The target is a carbonic anhydrase from Planctomycetota, or possibly one domain of it. Enzymes of this kind interconvert carbon dioxide and bicarbonate. The site considered here combines helical surface with neighboring loops.

Target sequence: MTFCTAINCLDGRTQEPVVAYLKNHFKVKYVDMITEAGPVQYLADDPSGQIANSILERTELTIVRHNVVNVAIVAHYNCLGNPVCEKTQKRQLTHARDFLKKKFPKQNIQNFWVDSDWQLNIIE

Starting minibinder: MEERLRKEFEKLRKKLEGKTFEEALKIAQEELGKIGEKESNKKFVMALKRKAREYLIEKLRKENQ

Folding the sequences together gives this model.
Amino acid sequence: MTFCTAINCLDGRTQEPVVAYLKNHFKVKYVDMITEAGPVQYLADDPSGQIANSILERTELTIVRHNVVNVAIVAHYNCLGNPVCEKTQKRQLTHARDFLKKKFPKQNIQNFWVDSDWQLNIIE
Amino acid sequence: MEERLRKEFEKLRKKLEGKTFEEALKIAQEELGKIGEKESNKKFVMALKRKAREYLIEKLRKENQ
């Protein structure tokens, strides 16, 4: 329980907030960060595609290598990689969580939103 | 899908012309959000988002010169 996994945007404005929040939230020392430009869209809307598969492979690697039990999916305000509104990104988060839960049924999958103040909010 | 995609992007592009990068990103987020809510073809929506992203990147490049 010294690691969690975060699937997060490559946007640098999110990196420190995500790491800090998740360390405290999951009570872990380290966050394995898997980045992509707006990764939630691929998990939600193109789950059999090449980018989603790469995310899954890297997620599985962290689970196997570090015995990760908690996996975070993060979307954020002002995302260029996934230029859709907050409402749509939150719906994508729901679909992405459902998809990951099927792939990793033993893991706890949680969704987070980074708001315009760059603070994390738990989404259901 | 190519012709439909071109027409939909052209409509979006016209709304983004003359705007700053941040203004254009906000407009694109609103418009693509509306389209994504009503469109069942997710591959189409993703293709449209990709075209919008490419346009926005180019707009940002011009602002930084």

All structures and binding outcomes here are predictions from computer models, with nothing measured. Each mutant is made from the current lead and compared with it. The first lead is the starting design, which the modeling cannot place on the target with confidence.

## Mutant 1: M46→N

If M46→N goes into the binder, is the complex more or less stable?

Prediction: Less stable.

In the binder's third helix, a flexible, hydrophobic methionine becomes a short, polar asparagine. Neither version has a reliable placement, so no particular contact can be blamed. M46 stays.

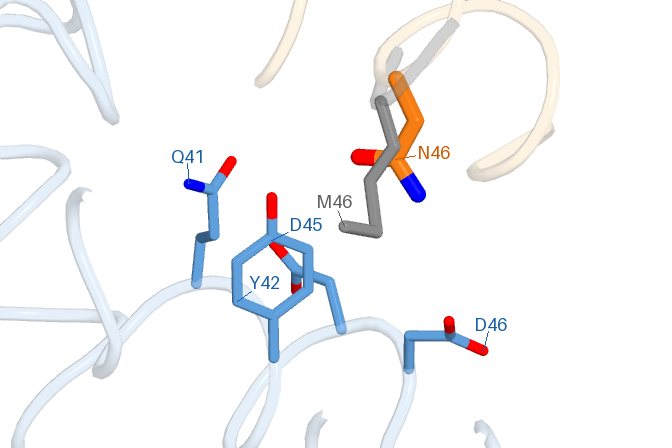
Binder mutation M46→N with target Q41, Y42, D45 and D46; in all close-ups the old side chain is gray, the new one orange and the target's residues blue. Each close-up shows one of several predicted models, with close polar atoms joined by dashes; a bond that most other predictions lack is treated as absent in the text.

## Mutant 2: L32→N

Say we engineer L32→N into the binder. Gain, loss, or no real change in binding?

Prediction: No real change.

This puts a polar amide in place of a similarly sized leucine in the second helix. The binder's position is uncertain both ways, so the tie reveals little about what the site prefers. The lead keeps L32.

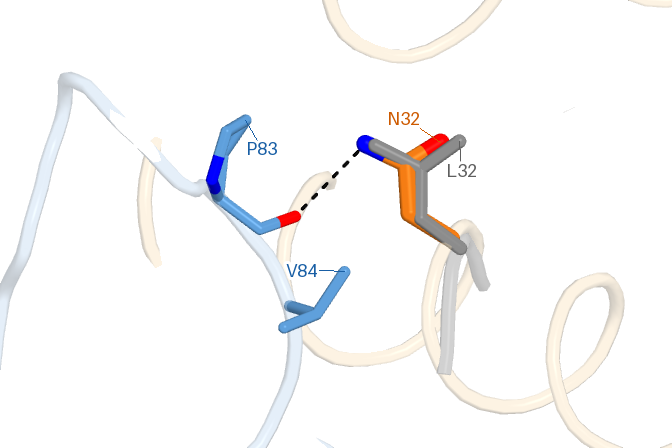
Binder mutation L32→N with target P83 and V84.

## Mutant 3: M46→P

Which way does M46→P shift affinity for the target?

Prediction: Downward; affinity likely drops.

Proline lacks the backbone NH that a helix uses for hydrogen bonding, so it may distort the third helix. There is still no dependable complex to inspect, but proline and asparagine both give up methionine's long hydrophobic reach, a possible shared cause. M46 remains.

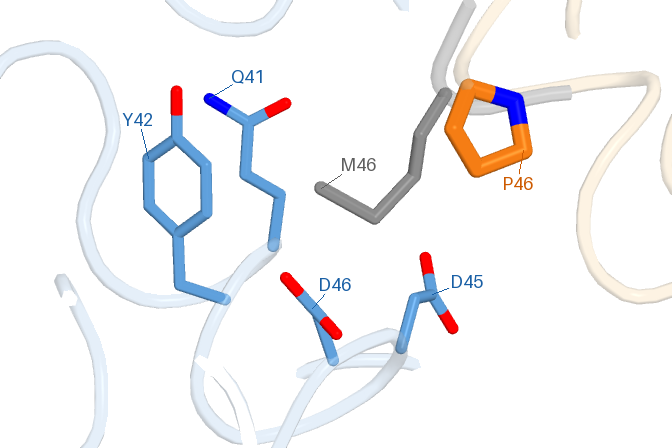
Binder mutation M46→P with target Q41, Y42, D45 and D46.

## Mutant 4: Q29→L

Any binding penalty from Q29→L?

Prediction: Yes, a penalty.

Leucine makes this second-helix position hydrophobic while keeping it bulky. Neither design settles convincingly on the target, leaving the drop unexplained by contacts. The mutation is discarded.

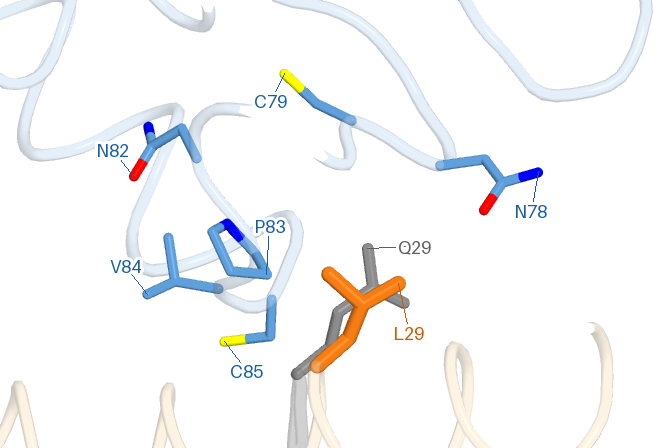
Binder mutation Q29→L with target N78, C79, N82, P83, V84 and C85.

## Mutant 5: L25→S

Does L25→S make the complex more or less stable?

Prediction: Less stable.

Serine offers far less nonpolar surface than leucine and is a poorer helix former. Either could matter here in the second helix, though with both placements uncertain this is only an inference. L25 is retained.

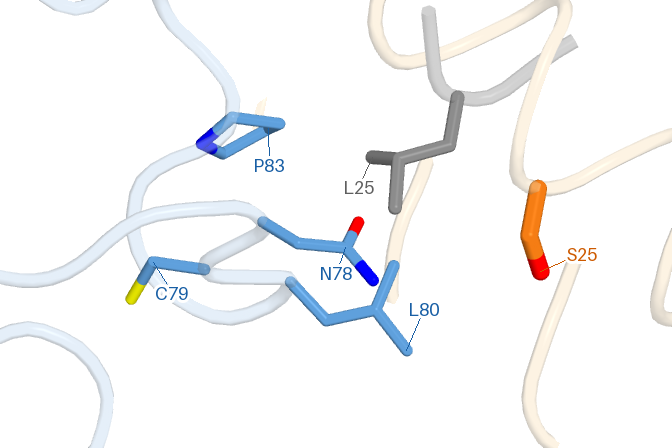
Binder mutation L25→S with target N78, C79, L80 and P83.

## Mutant 6: K42→E

Suppose the binder carries K42→E. Gain, loss, or no real change?

Prediction: Loss.

The mutation turns a positive charge in the third helix into a negative one. That could be costly near an acidic part of the target, but neither model is firm enough to identify a partner. K42 stays.

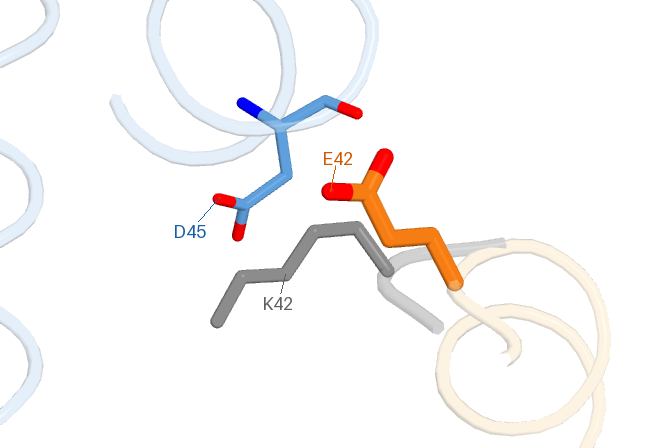
Binder mutation K42→E with target D45.

## Mutant 7: E37→D

In which direction does E37→D move affinity?

Prediction: Neither direction; affinity is likely unchanged.

Aspartate keeps the negative charge at this second-helix position and shortens the side chain by one carbon. The binding arrangement remains unresolved, and the lead keeps E37.

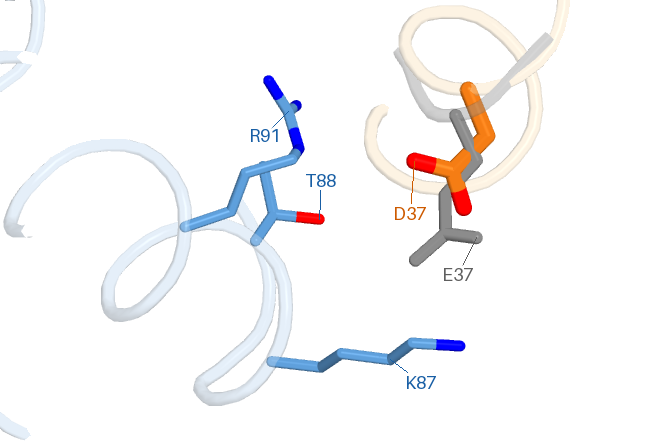
Binder mutation E37→D with target K87, T88 and R91.

## Mutant 8: K42→T

Does K42→T cost anything in binding?

Prediction: Yes, there is a penalty.

Threonine is neutral, short and branched close to the backbone. Like glutamate, it removes the long, positive side chain from the third helix, which may be what both mutants miss. No trustworthy contacts are available to check this. K42 stays again.

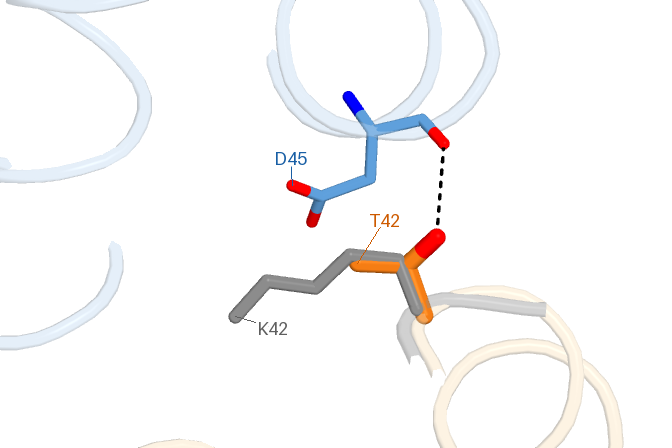
Binder mutation K42→T with target D45.

## Mutant 9: Q29→A

With Q29→A in the binder, is the complex more or less stable?

Prediction: More stable.

The binder now takes up a well-defined position. A29 rests against target V84, and its backbone forms a hydrogen bond with the backbone of target C85. Alanine's small methyl group probably lets the second helix approach this loop more closely than glutamine or leucine allows. This mutant becomes the current lead.

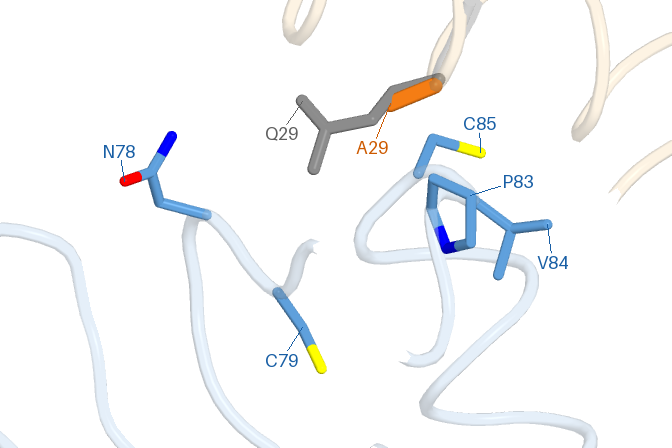
Binder mutation Q29→A with target N78, C79, P83, V84 and C85.

## Mutant 10: A29→M

Say we introduce A29→M. Does binding gain, lose, or hold steady?

Prediction: It loses.

Alanine's contacts with target V84 and C85 give way to an uncertain placement. Glutamine, leucine and methionine differ in polarity and shape, yet all trail alanine, suggesting that space is the constraint. A29 is kept.

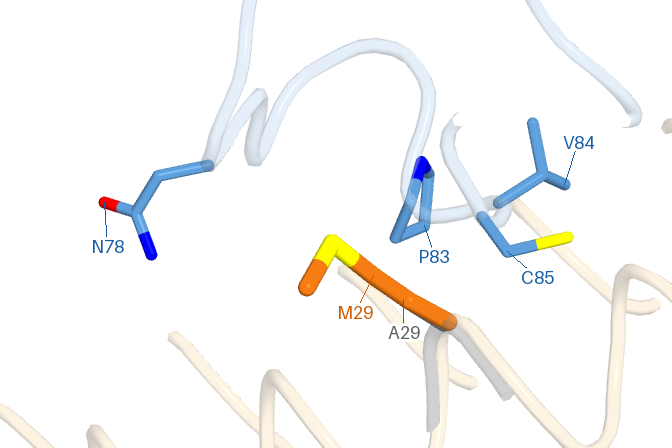
Binder mutation A29→M with target N78, P83, V84 and C85.

## Mutant 11: L56→V

Where does L56→V send affinity?

Prediction: Downward; affinity likely drops a long way.

In the lead, L56 of the third helix makes a hydrophobic contact with target L80. With valine, the modeling no longer finds a convincing complex. Valine is also hydrophobic, but it may be too short to reach L80, and it is less comfortable in a helix. L56 stays.

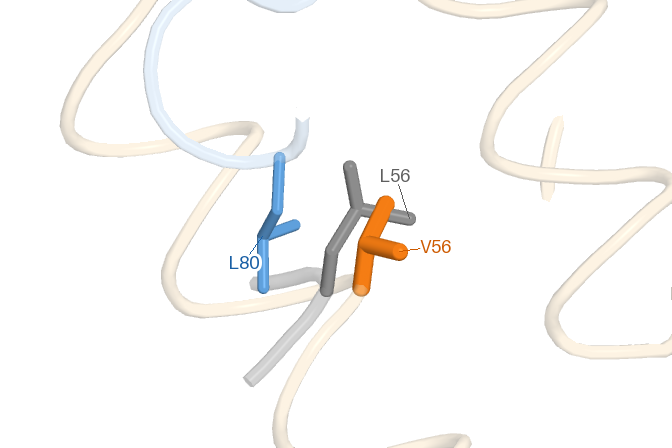
Binder mutation L56→V with target L80.

## Mutant 12: E22→Q

Is there a binding penalty for E22→Q?

Prediction: None, and no bonus either.

E22, in the second helix, hydrogen-bonds to target N78, and glutamine does the same. Because the partner is neutral, a polar group at the right distance seems to be enough, with or without charge. The lead keeps E22.

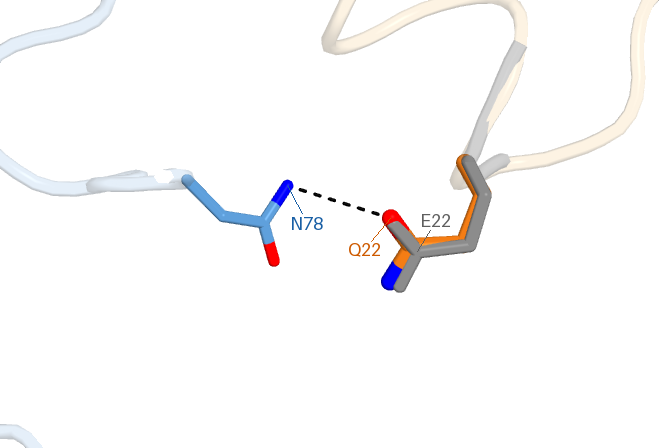
Binder mutation E22→Q with target N78.

## Mutant 13: G33→S

If G33→S goes in, is the complex more or less stable?

Prediction: Much more stable.

Glycine, one turn along the second helix from A29, only grazes target V84, C85 and T88. Serine sits against C85 and makes hydrogen bonds to both the C85 backbone and T88. Its small hydroxyl-bearing side chain appears to fill the gap and satisfy polar groups there. Although binder K49 loses a contact with target V84, this mutant takes over as the lead.

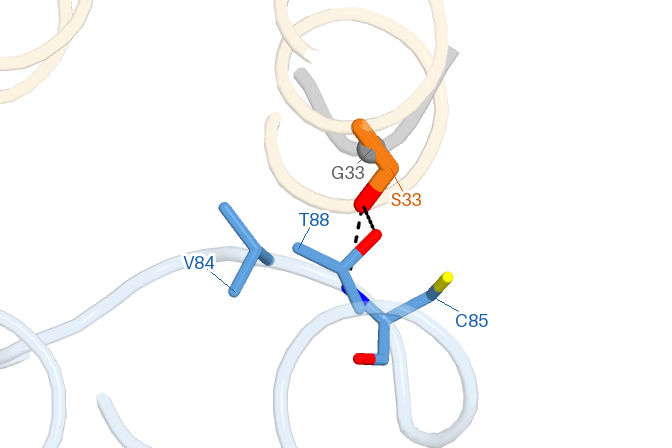
Binder mutation G33→S with target V84, C85 and T88.

## Mutant 14: V45→W

Suppose we build in V45→W. Gain, loss, or no real change?

Prediction: Gain.

Valine at this third-helix position has no consistent contact with the target. Tryptophan reaches across to target V84 and T88, its broad ring likely covering nonpolar surface that valine cannot reach. W45 joins A29 and S33 in the current lead.

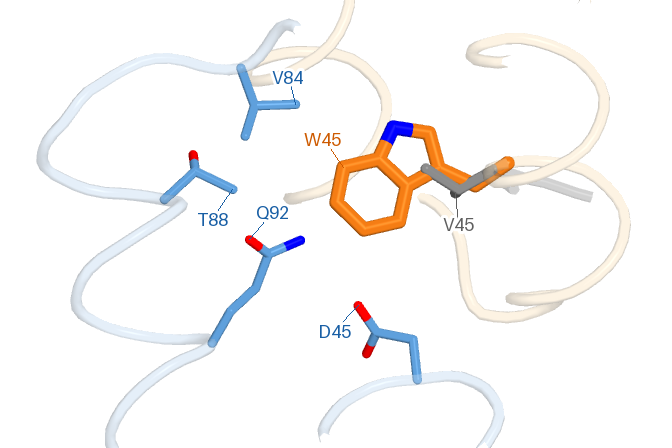
Binder mutation V45→W with target D45, V84, T88 and Q92.

## Mutant 15: S33→N

Which way does affinity go with S33→N?

Prediction: Downward; affinity likely falls sharply.

Asparagine still lies against target C85 and hydrogen-bonds to T88, but the bond to the C85 backbone is gone. The larger amide probably cannot reproduce serine's geometry in this tight spot. S33 is retained.

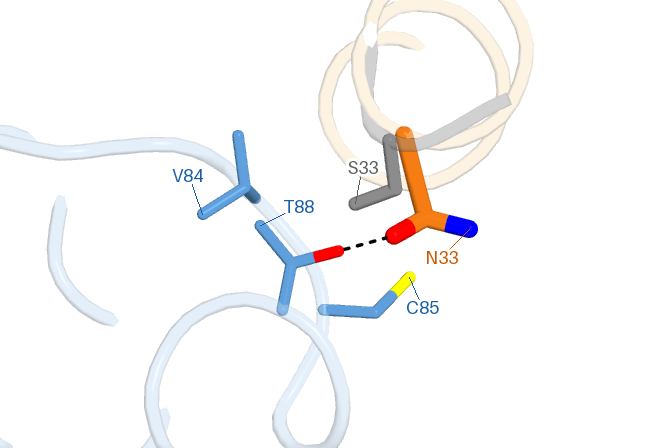
Binder mutation S33→N with target V84, C85 and T88.

## Mutant 16: K49→S

Any cost to binding from K49→S?

Prediction: Yes, a penalty.

From the third helix, K49 hydrogen-bonds to target Q41 and N82. Serine makes neither bond and only brushes Q41 and P83, presumably for lack of length. Elsewhere, binder L25 gains a contact with target P83, while W45 loses its contact with V84. The lead keeps K49.

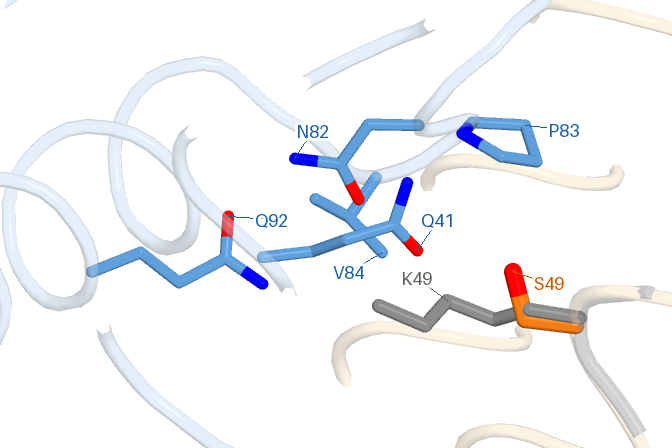
Binder mutation K49→S with target Q41, N82, P83, V84 and Q92.

## Mutant 17: K42→R

Would K42→R leave the complex more or less stable?

Prediction: About equally stable.

Lysine makes only glancing contact with target D45, whereas arginine leans against it and forms a salt bridge. Meanwhile, binder M46 loses its contact with target D46, which may cancel the benefit. A nearby aspartate would also fit the earlier predicted losses with glutamate and threonine, though those were made in the starting design. K42 stays.

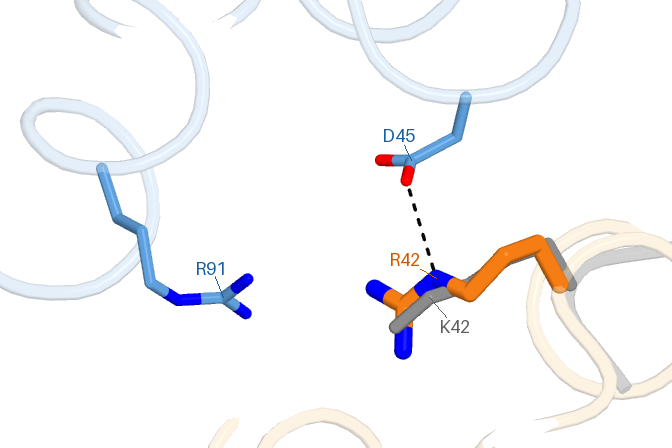
Binder mutation K42→R with target D45 and R91.

## Mutant 18: S33→T

Say we make S33→T. Gain, loss, or no real change in binding?

Prediction: Loss.

Threonine preserves the contact with target C85 and the hydrogen bond to its backbone, but loses the bond to T88. Binder A29 and K49 gain contacts with target P83, while binder R53 loses both its packing against target G81 and its hydrogen bond to that residue's backbone. The extra methyl group may nudge the binder out of position. Of the residues tried here, only serine bonds to both C85 and T88, and it stays.

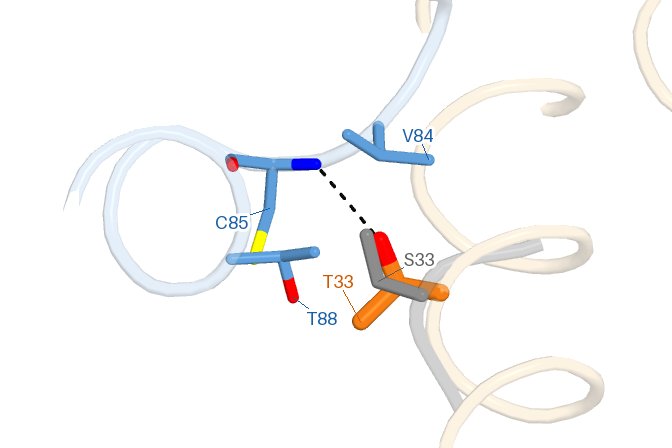
Binder mutation S33→T with target V84, C85 and T88.

## The resulting design

The best design overall is mutant 14, carrying Q29→A + G33→S + V45→W. It is predicted to bind far better than the starting design, and its interface is modeled with confidence.

Final sequence: MEERLRKEFEKLRKKLEGKTFEEALKIAAEELSKIGEKESNKKFWMALKRKAREYLIEKLRKENQ

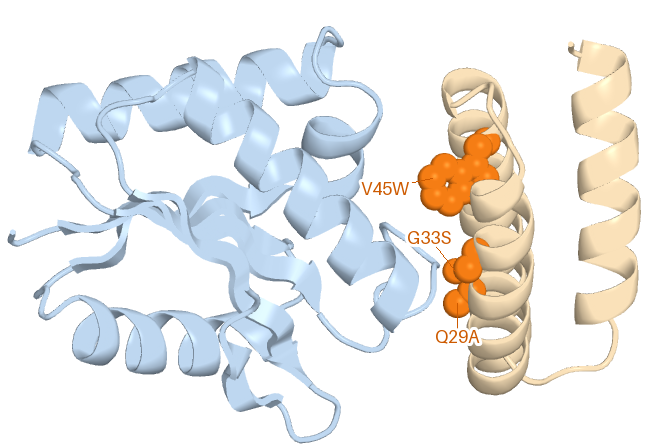
The whole final complex, with the target pale blue, the binder pale orange and side chains that differ from the start shown as orange spheres.

## What this target wants

The predictions favor a binder that fits its second and third helices closely around the target's loop from N78 to C85. Binder position 29 does best with a small side chain, alanine, against target V84. Position 33 does best with serine, bridging the target's C85 backbone and T88. In the third helix, position 45 has room for a large tryptophan covering target V84 and T88.

Hydrophobic contacts support this arrangement. Binder F21, L25 and L56 gather around target L80, and binder M46 lies against target Q41, Y42, D45 and D46. Binder L32 meets target P83, although its only substitution was neutral and came before the binder had a defined position.

The models also favor polar side chains with reach. Binder K49 bonds to target Q41 and N82, and either glutamate or glutamine at binder position 22 serves target N78. Binder R53 touches target L80 and G81 and bonds to the G81 backbone, though neither it nor F21 was mutated. Position 42 appears to prefer a long, positive residue, with lysine and arginine about equal.

The predictions argue against bulk at binder position 29, against glycine, asparagine or threonine at 33, and against removing the positive charge at 42. They also disfavor the shorter replacements tried for L25, M46, K49 and L56.